Designing a minibinder for UPF0237 protein ATZ99_01970

The target is UPF0237 protein ATZ99_01970, from Bacillota. The surface covered here is a sheet with a helix beside it. The strands offer a greasy strip: Val64, Ile68, Ile98, Leu101, Ile105 and Val107, with Thr96 and Thr103 among them. The helix adds Val142 and Phe143. Charges dot the rim: Lys62 and Arg134 are positive, while Asp92 and Glu99 are negative.

The binder is a 68-residue minibinder that lays two helices, joined by a loop, across this surface. Each design below is made from the working design, the best so far. Every structure and every outcome here is computed, not measured, so whether any of these proteins really binds is unknown.

Target sequence: MEILVTLDTVKNYGENKIIKLPPGTLVTKEASIYAAAHGLKIYIGDEPLEAPTPFNGTLAQKAVISVIGEDRIGIIAGISEVLASNNINILDITQTSIEGLFTMIMVVDISKSVVSFEELKKLLAERGNFLSVRVDAQREEVFRYMHRI

Starting binder sequence: ESLEEKIDELYDFIKELFDFIEDGDYEELDFEELIELIKQVIRFFINKSSKEEALEEFRKLLKKYENQ

Modelled complex:
């Protein structure tokens, strides 16, 4: 029996577990990235499954943050402070102000975040309320579910 | 239309864009390309003030990535 571990399959394994699979098991790239991000240690036979390693042995995770509100001083600084305080690097910022409407799209690296993504969303929403802006955040992982056969 | 109404409308629009993308099946669209497409559509929304027109533009831009 041939075993294929896909993203859908690996999501059912839970978190922070050791998963042992028979020799010959195939694991998709997406599944291996998910497993590494959720603390799953996967073994194929006696060999640990190697994480995809384009750099530093750590899987990068990105998110997009959207900020909308009235244009005012301190919006970028206030949002950036939350990110810096939680070890989140800003990769790209695009902002537009037209007729008093402020919009900003930030792409950030959350791979080294000291808080969970759910806590990050809470912190950003709280800072947004203080700044009188609307803040939304979405993980890159969500978009990786878009490929199916 | 008041500024606060525009803010609410744009916020809802951005969330709808992400929901629309989650429901689709797109090949070879990476995260950086997706973000650039979203930026283009937001600029379109701001200039046109029509959610329906902006969604149609987004669908056109995504069409080349649809899985056939």
């Amino acid at each position: 029996m041939e075993i294929l571990v896909t993203l859908d399959t690996v999501k059912n394994y839970g978190e922070n577990k050791i998963i042992k699979l028979p020799p010959g098991t195939l694991v998709t790239k997406e599944a291996s990235i998910y497993a590494a991000a959720h603390g799953l240690k996967i073994y194929i036979g006696d060999e640990p499954l190697e994480a995809p390693t384009p750099f530093n042995g750590t899987l990068a995770q990105k998110a997009v943050i959207s900020v909308i509100g009235e244009d005012r001083i301190g919006i970028i600084a206030g949002i950036s402070e939350v990110l810096a305080s939680n070890n989140i690097n800003i990769l790209d910022i695009t902002q537009t102000s037209i007729e008093g409407l402020f919009t900003m799209i930030m792409v950030v690296d959350i791979s080294k975040s000291v808080v969970s993504f759910e806590e990050l969303k809470k912190l950003l929403a709280e800072r947004g309320n203080f700044l009188s802006v609307r803040v939304d955040a979405q993980r890159e992982e969500v978009f990786r579910y878009m490929h199916r056969i | 239309e008041s500024l606060e109404e525009k803010i609410d409308e744009l916020y809802d629009f951005i969330k709808e864009l992400f929901d629309f993308i989650e429901d689709g099946d797109y090949e070879e669209l990476d995260f950086e390309e997706l973000i650039e497409l979203i930026k283009q559509v937001i600029r379109f929304f701001i200039n046109k003030s029509s959610k329906e027109e902006a969604l149609e533009e987004f669908r056109k831009l995504l069409k080349k990535y649809e899985n056939q």

1. Problem: Can four changes, Lys15His, Ile21Val, Gly24Ile and Phe31Trp, improve the starting binder? Lys15 and Gly24 only graze the target's Asp136 and Met146. Ile21 rests on Phe143, and Phe31 covers Lys62, Ala63, Val64, Glu140 and Phe143. Solution: Predicted affinity falls, so the start remains the working design. His15 gains a hydrogen bond to Asp136, Val21 keeps Phe143, and Trp31 keeps its neighbors and adds Arg139, but Ile24 finds no steady partner. These contacts don't explain the drop.

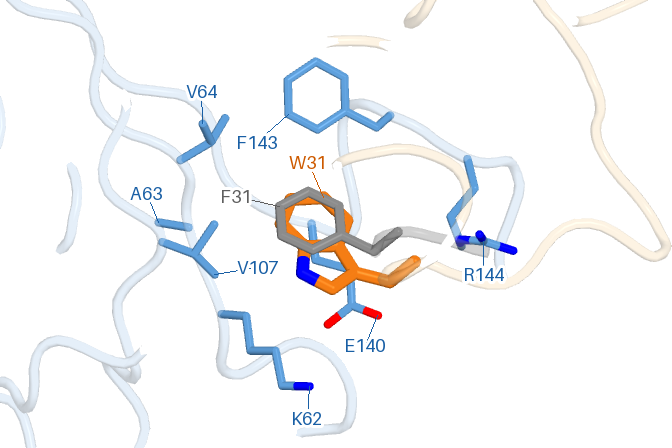
Phe31Trp beside the target's Lys62, Val64 and Phe143, with the old side chain gray, the new one orange and target residues blue. The close-ups each come from a single predicted structure, whose polar contacts are dashed; a bond that most other predictions lack is treated as absent in the text.

2. Problem: What does a ring do at the edge of helix 1? The only change is Lys15Tyr, where the lysine lightly touches the target's Asp136. Solution: The design ranks far lower and is dropped. The model gives no reliable placement for the binder, so there are no new contacts to read. A bulky ring may simply sit poorly at this edge.

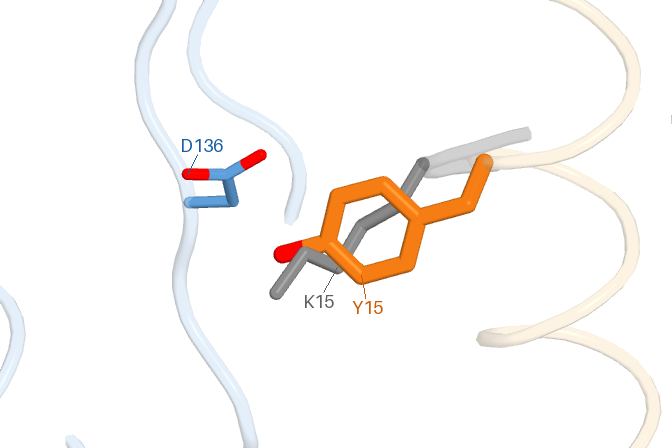
Lys15Tyr and the target's Asp136.

3. Problem: Do Lys15Phe, Glu22Thr, Gly24Ala and Ile46Leu work together? In the working design, Glu22 lies against the target's Val142 and Ile46 against Ile98, while Lys15 and Gly24 make only slight contact. Solution: Predicted affinity drops sharply, and the working design stands. The interface can't be placed with confidence, so the loss can't be pinned on one change, though Phe15 again puts a bulky ring at position 15.

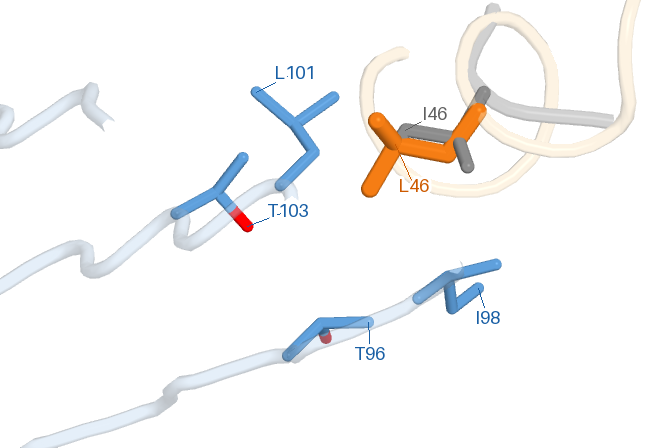
Ile46Leu laid onto the earlier design's pose, near the target's Thr96, Ile98, Leu101 and Thr103.

4. Problem: Can the interface absorb Asp8Asn, Lys15His and Phe31Met? Asp8 forms a salt bridge with the target's Arg134, Lys15 brushes Asp136, and Phe31 fills the patch around Val64 and Phe143. Solution: It ranks much lower, and none of the three is kept. No dependable pose emerges. Asn8 lacks the negative charge that pairs with Arg134, which may be part of the cost.

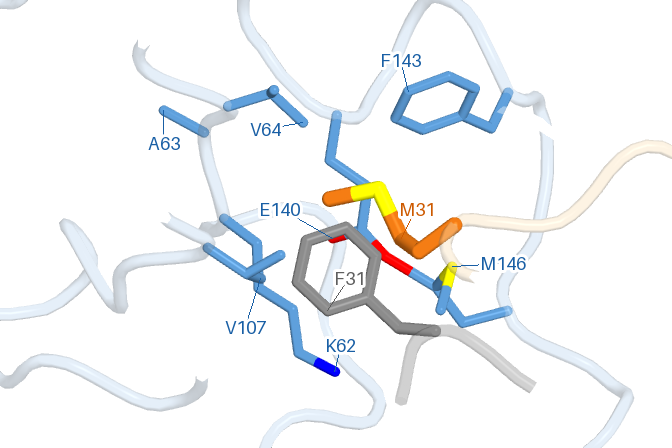
Phe31Met with the target's Lys62, Val64, Glu140 and Phe143.

5. Problem: Does the spot facing the target's Phe143 accept a charge? Ile21Lys, made alone, replaces a greasy residue packed on that ring. Solution: Predicted affinity falls, and Ile21 stays. Lys21 finds no steady partner. Around it, the binder's Phe18 and Phe31 both lose Phe143, and Glu22 loses Val142, while Phe18 turns to Asp136 and Ala137 and Phe31 adds Arg139. A likely reason is that a charged side chain suits this greasy spot badly.

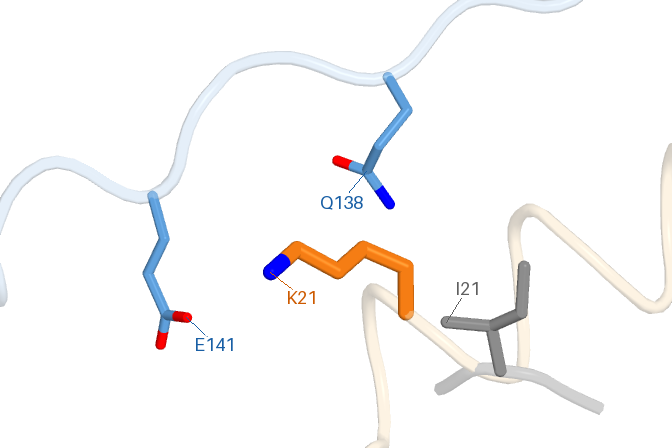
Ile21Lys near the target's Gln138 and Glu141, with the old binder laid onto the new pose.

6. Problem: What happens when polarity enters at several points, through Leu10Arg, Asp25Tyr and Phe31Gln? Leu10 packs on the target's Ile68 and Thr103, Asp25 hydrogen-bonds to the backbone of Arg148, and Phe31 covers the Val64 and Phe143 patch. Solution: The design lands far below the working design, which is unchanged. The model settles on no clear interface. Placing a charge at 10 and losing a ring at 31 both plausibly weaken greasy packing, but the changes can't be separated.

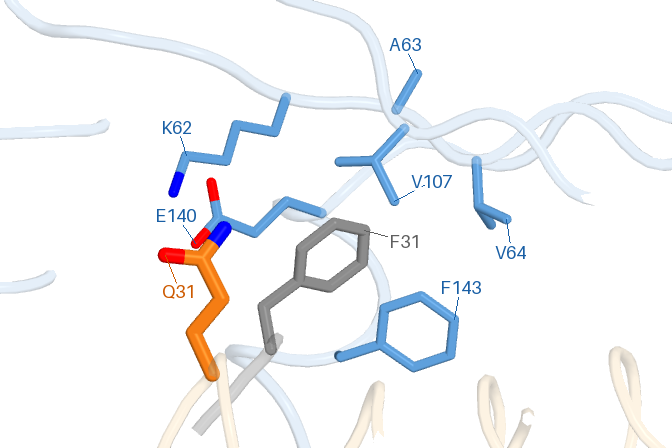
Phe31Gln laid onto the earlier design's pose, near the target's Lys62, Val64 and Phe143.

7. Problem: Is a slightly smaller side chain enough in the middle of helix 2? Ile35Val is the sole change, at a residue packed on the target's Val64 and Val107. Solution: Predicted affinity rises, and Val35 joins the working design. It touches the same two valines. Elsewhere the binder's Phe18 trades Val64 for Asp136 and Ala137, Tyr26 gains Phe143, Ile7 loses Ile68 and Leu10 loses Thr103. Valine may relieve some crowding, though the contacts don't prove it.

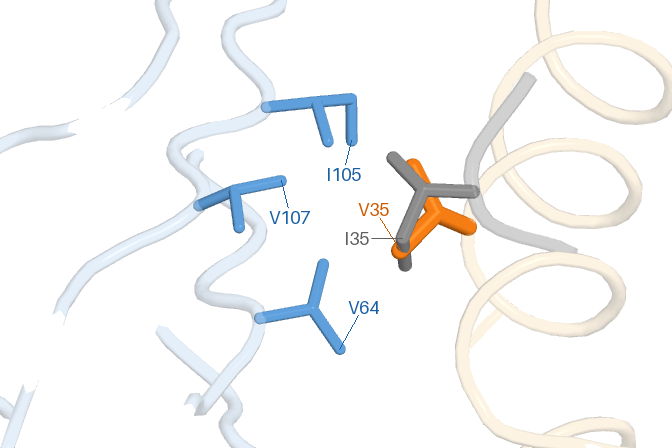
Ile35Val between the target's Val64, Ile105 and Val107.

8. Problem: Can four residues change at once, as Phe18Asn, Glu22Lys, Ile42Lys and Ile46Met? Phe18 now packs on the target's Asp136 and Ala137, and Glu22 just reaches Gln138. Ile42 covers Thr103 and Ile105, and Ile46 covers Thr96 and Ile98. Solution: It ranks far lower, and all four are discarded. No interface is predicted with confidence. Lys42 would put a charge against the greasy strip, one plausible source of trouble among several.

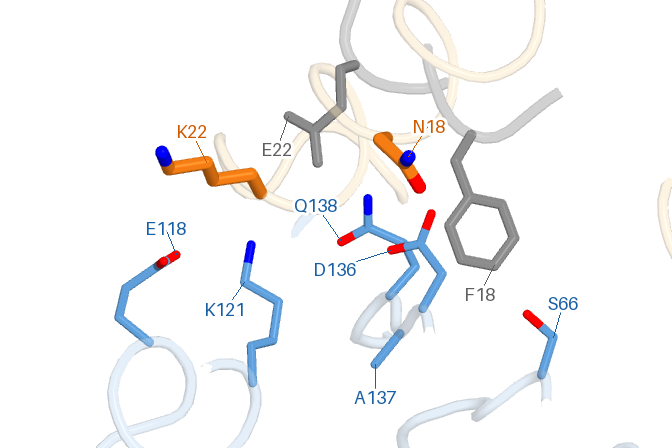
Phe18Asn and Glu22Lys laid onto the earlier design's pose, near the target's Asp136, Ala137 and Gln138.

9. Problem: What do Ile21Leu, Asp30Ser, Ile46Met and Lys48Arg do together? Ile21 sits on the target's Gln138 and Phe143, Asp30 grazes Phe143, Ile46 packs on Thr96 and Ile98, and Lys48 has no steady contact. Solution: The working design still ranks higher. Leu21 keeps only Phe143 and Ser30 touches nothing steadily, while Met46 extends to Leu101 and Thr103. Arg48 forms a salt bridge with Glu99, but the binder's Lys6 loses its own, so that gain may be little more than an exchange.

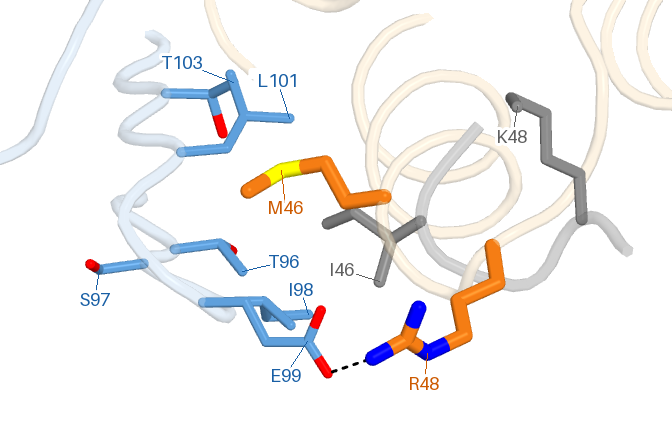
Ile46Met and Lys48Arg near the target's Ile98, Glu99, Leu101 and Thr103.

10. Problem: Can the greasy face of helix 1 be resized? The changes are Ile14Phe, Phe18Leu, Glu22Arg and Asp30Leu. Ile14 packs on the target's Ile68 and Phe18 on Asp136 and Ala137, while Glu22 and Asp30 have only light contact. Solution: Predicted affinity falls steeply, and nothing is carried forward. The binder has no trustworthy pose. Growing one side chain while shrinking another nearby may upset the fit, but no single change can be blamed.

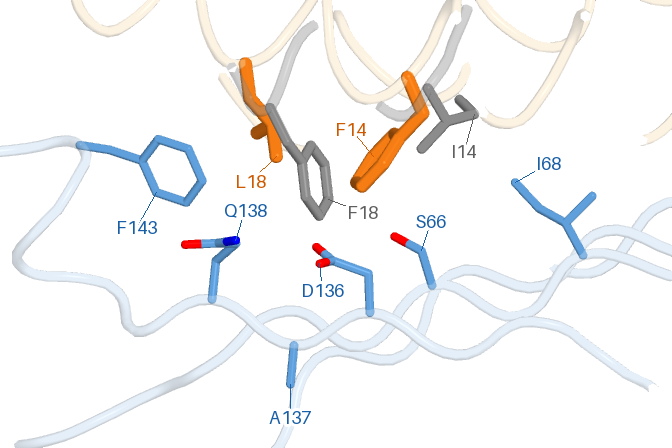
Ile14Phe and Phe18Leu near the target's Ile68, Asp136, Ala137 and Phe143.

11. Problem: Would a polar side chain do better at position 10? Leu10Gln is tried alone, where leucine packs on the target's Ile68. Solution: The design ranks lower, and Leu10 remains for now. Yet Gln10 keeps Ile68, adds Leu101 and hydrogen-bonds to Thr103. Nearby, the binder's Phe18 swaps Asp136 and Ala137 for Val64, and Tyr26 loses Phe143. Perhaps the new bond doesn't repay the lost greasy surface.

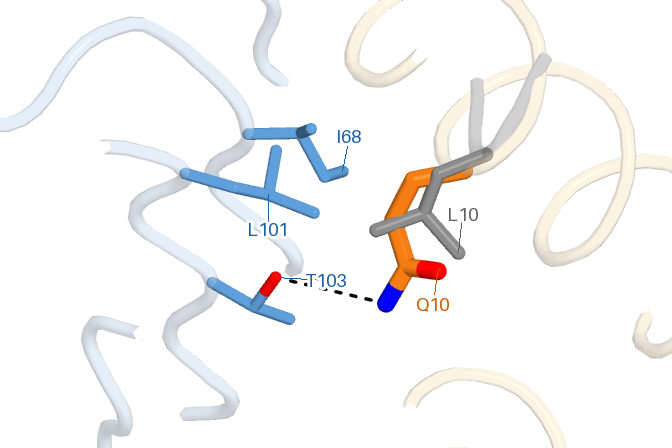
Leu10Gln with the target's Ile68, Leu101 and Thr103.

12. Problem: Does Leu10Gln fare differently in company with Lys15Gln, Glu32Tyr and Ile46Met? Leu10 packs on the target's Ile68, Lys15 grazes Asp136, Glu32 forms a salt bridge with Lys62, and Ile46 covers Thr96 and Ile98. Solution: Predicted affinity rises, and all four changes enter the working design. The binder shifts its pose. Gln10 makes the contacts seen before, and Gln15 still only brushes the surface. Tyr32 gives up the salt bridge to pack on Lys62 and Val107, and Met46 extends to Leu101 and Thr103. Since Leu10Gln alone ranked lower, its partners probably supply the gain, but which ones is unresolved.

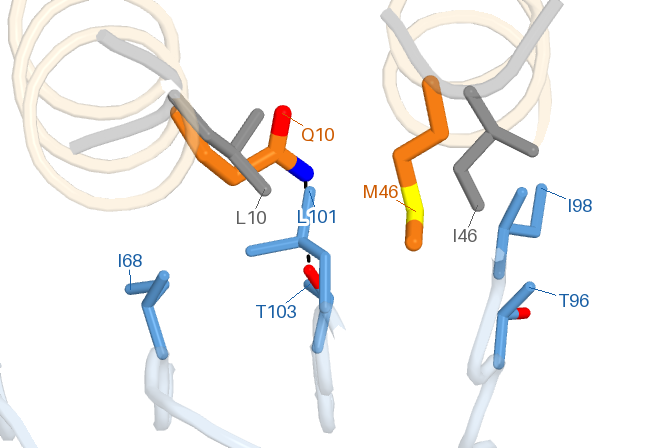
Leu10Gln and Ile46Met with the target's Ile68, Thr96, Ile98, Leu101 and Thr103.

13. Problem: Can helix 1 take Leu3Phe and Ile21Pro, along with Leu29His in the loop? Leu3 packs on the target's Glu70, Gly100 and Leu101, Ile21 on Phe143, and Leu29 on nothing steady. Solution: It ranks far lower, and the working design is kept. The predicted interface is too uncertain to describe. Proline tends to break helices, so Pro21 is a reasonable suspect, though not an isolated one.

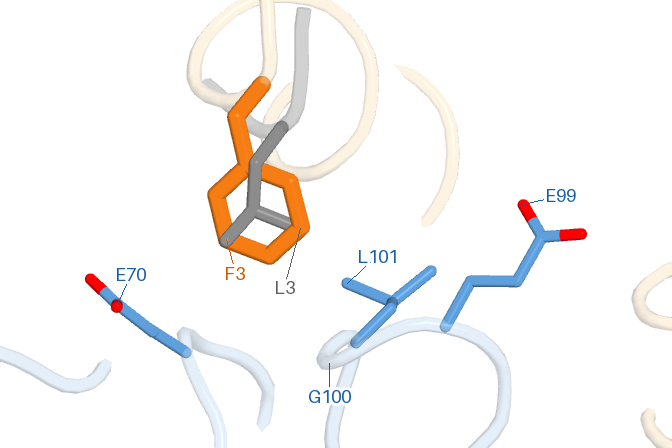
Leu3Phe near the target's Glu70, Glu99, Gly100 and Leu101.

14. Problem: Is leucine equal to isoleucine at position 21? Ile21Leu is made alone, opposite the target's Phe143. Solution: Predicted affinity falls, so Ile21 stays. Leu21 still packs on Phe143, and the backbones of the binder's Tyr26 and Leu29 even gain hydrogen bonds to Arg144. The contacts don't account for the loss. The two side chains are equal in size but differ in shape, which may matter here.

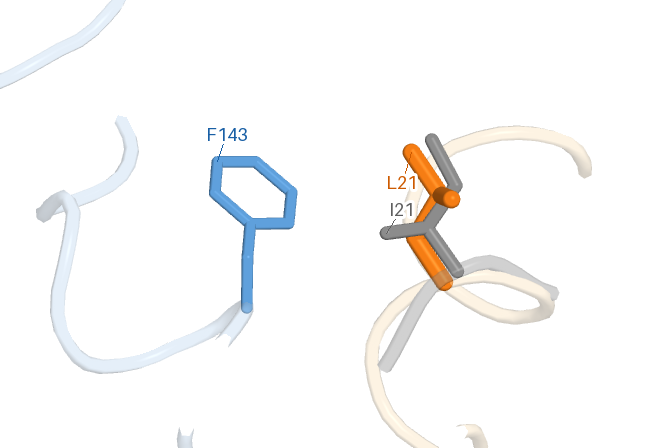
Ile21Leu against the target's Phe143.

15. Problem: Can a ring replace the flexible side chain at 46? The changes are Asp25His, Met46Phe and Lys48Arg. Met46 packs on the target's Thr96, Ile98, Leu101 and Thr103, Lys48 scarcely meets Glu99, and Asp25 has no steady contact. Solution: The design ranks far below the working design, and all three are dropped. Phe46 keeps the same four neighbors, His25 reaches Ile149, and Arg48 holds nothing steadily. The listed contacts don't explain so large a fall.

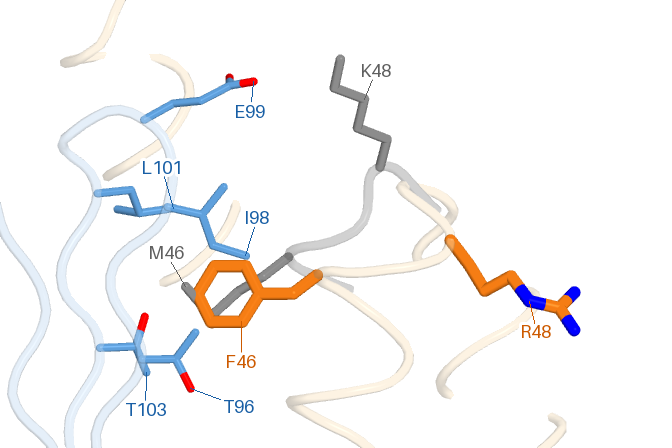
Met46Phe and Lys48Arg with the target's Thr96, Ile98, Glu99 and Leu101.

16. Problem: What do Lys6Arg, Tyr11Trp and Glu27Pro bring? Lys6 forms a salt bridge with the target's Glu99, Tyr11 packs on Arg134, and Glu27, in the loop, has no steady contact. Solution: Predicted affinity rises, and the three changes are kept. Arg6 hydrogen-bonds to the backbone of Ile98 and Glu99 and packs on Leu101. Trp11 spreads over Ile68, Arg134, Val135 and Asp136, while Pro27 still touches nothing steadily. Trp11's larger ring probably helps, but the three were not tested apart.

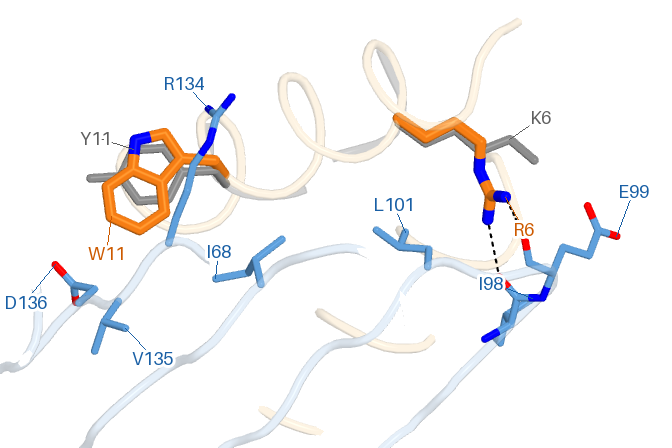
Lys6Arg and Tyr11Trp with the target's Ile98, Glu99, Leu101, Arg134 and Asp136.

This last design is the best overall, and it ranks far higher than the start. It carries Lys6Arg, Leu10Gln, Tyr11Trp, Lys15Gln, Glu27Pro, Glu32Tyr, Ile35Val and Ile46Met.

Final binder sequence: ESLEERIDEQWDFIQELFDFIEDGDYPELDFYELVELIKQVIRFFMNKSSKEEALEEFRKLLKKYENQ

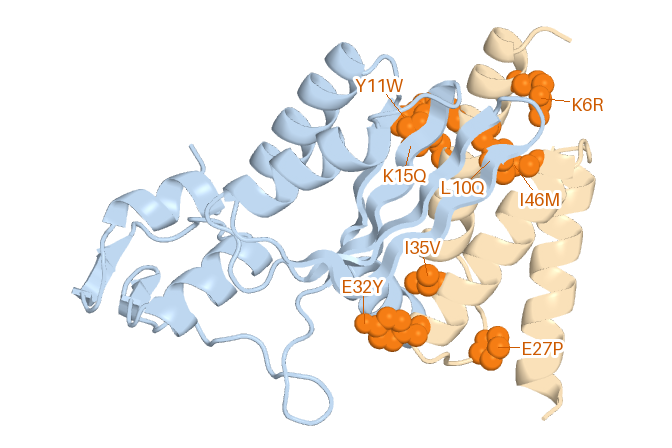
The whole final complex, target pale blue and binder pale orange, with the side chains that differ from the start as orange spheres.

What does this target want from a binder? The predictions favor a greasy core with charges matched at its rim. On helix 1, Leu3, Ile7 and Ile14 cover the Ile68 and Leu101 end, while Phe18 and Ile21 meet Phe143. Position 21 is the clearest case: leucine and lysine each rank lower alone, so isoleucine is favored. On helix 2, Phe31, Leu34, Val35, Ile42 and Met46 continue the greasy surface. Val35 is supported by a test of its own, Met46 only as part of a group. Tryptophan, methionine and glutamine at 31 all appear in lower-ranked groups, which hints that phenylalanine suits that patch.

At the rim, negative Glu4 and Asp8 pair with Arg134, and positive Lys39 pairs with Asp92. Arg6 and Lys48 serve the area around Glu99, and a broad ring at 11 covers Ile68 and Arg134.

The predictions advise against tyrosine at 15, and the grouped tests give no encouragement for other rings there. They also advise against a charge at 21, and more tentatively against charges at 10 or 42 and proline within helix 1. Gln10 deserves caution: it is in the best design, yet it ranked lower when tried alone.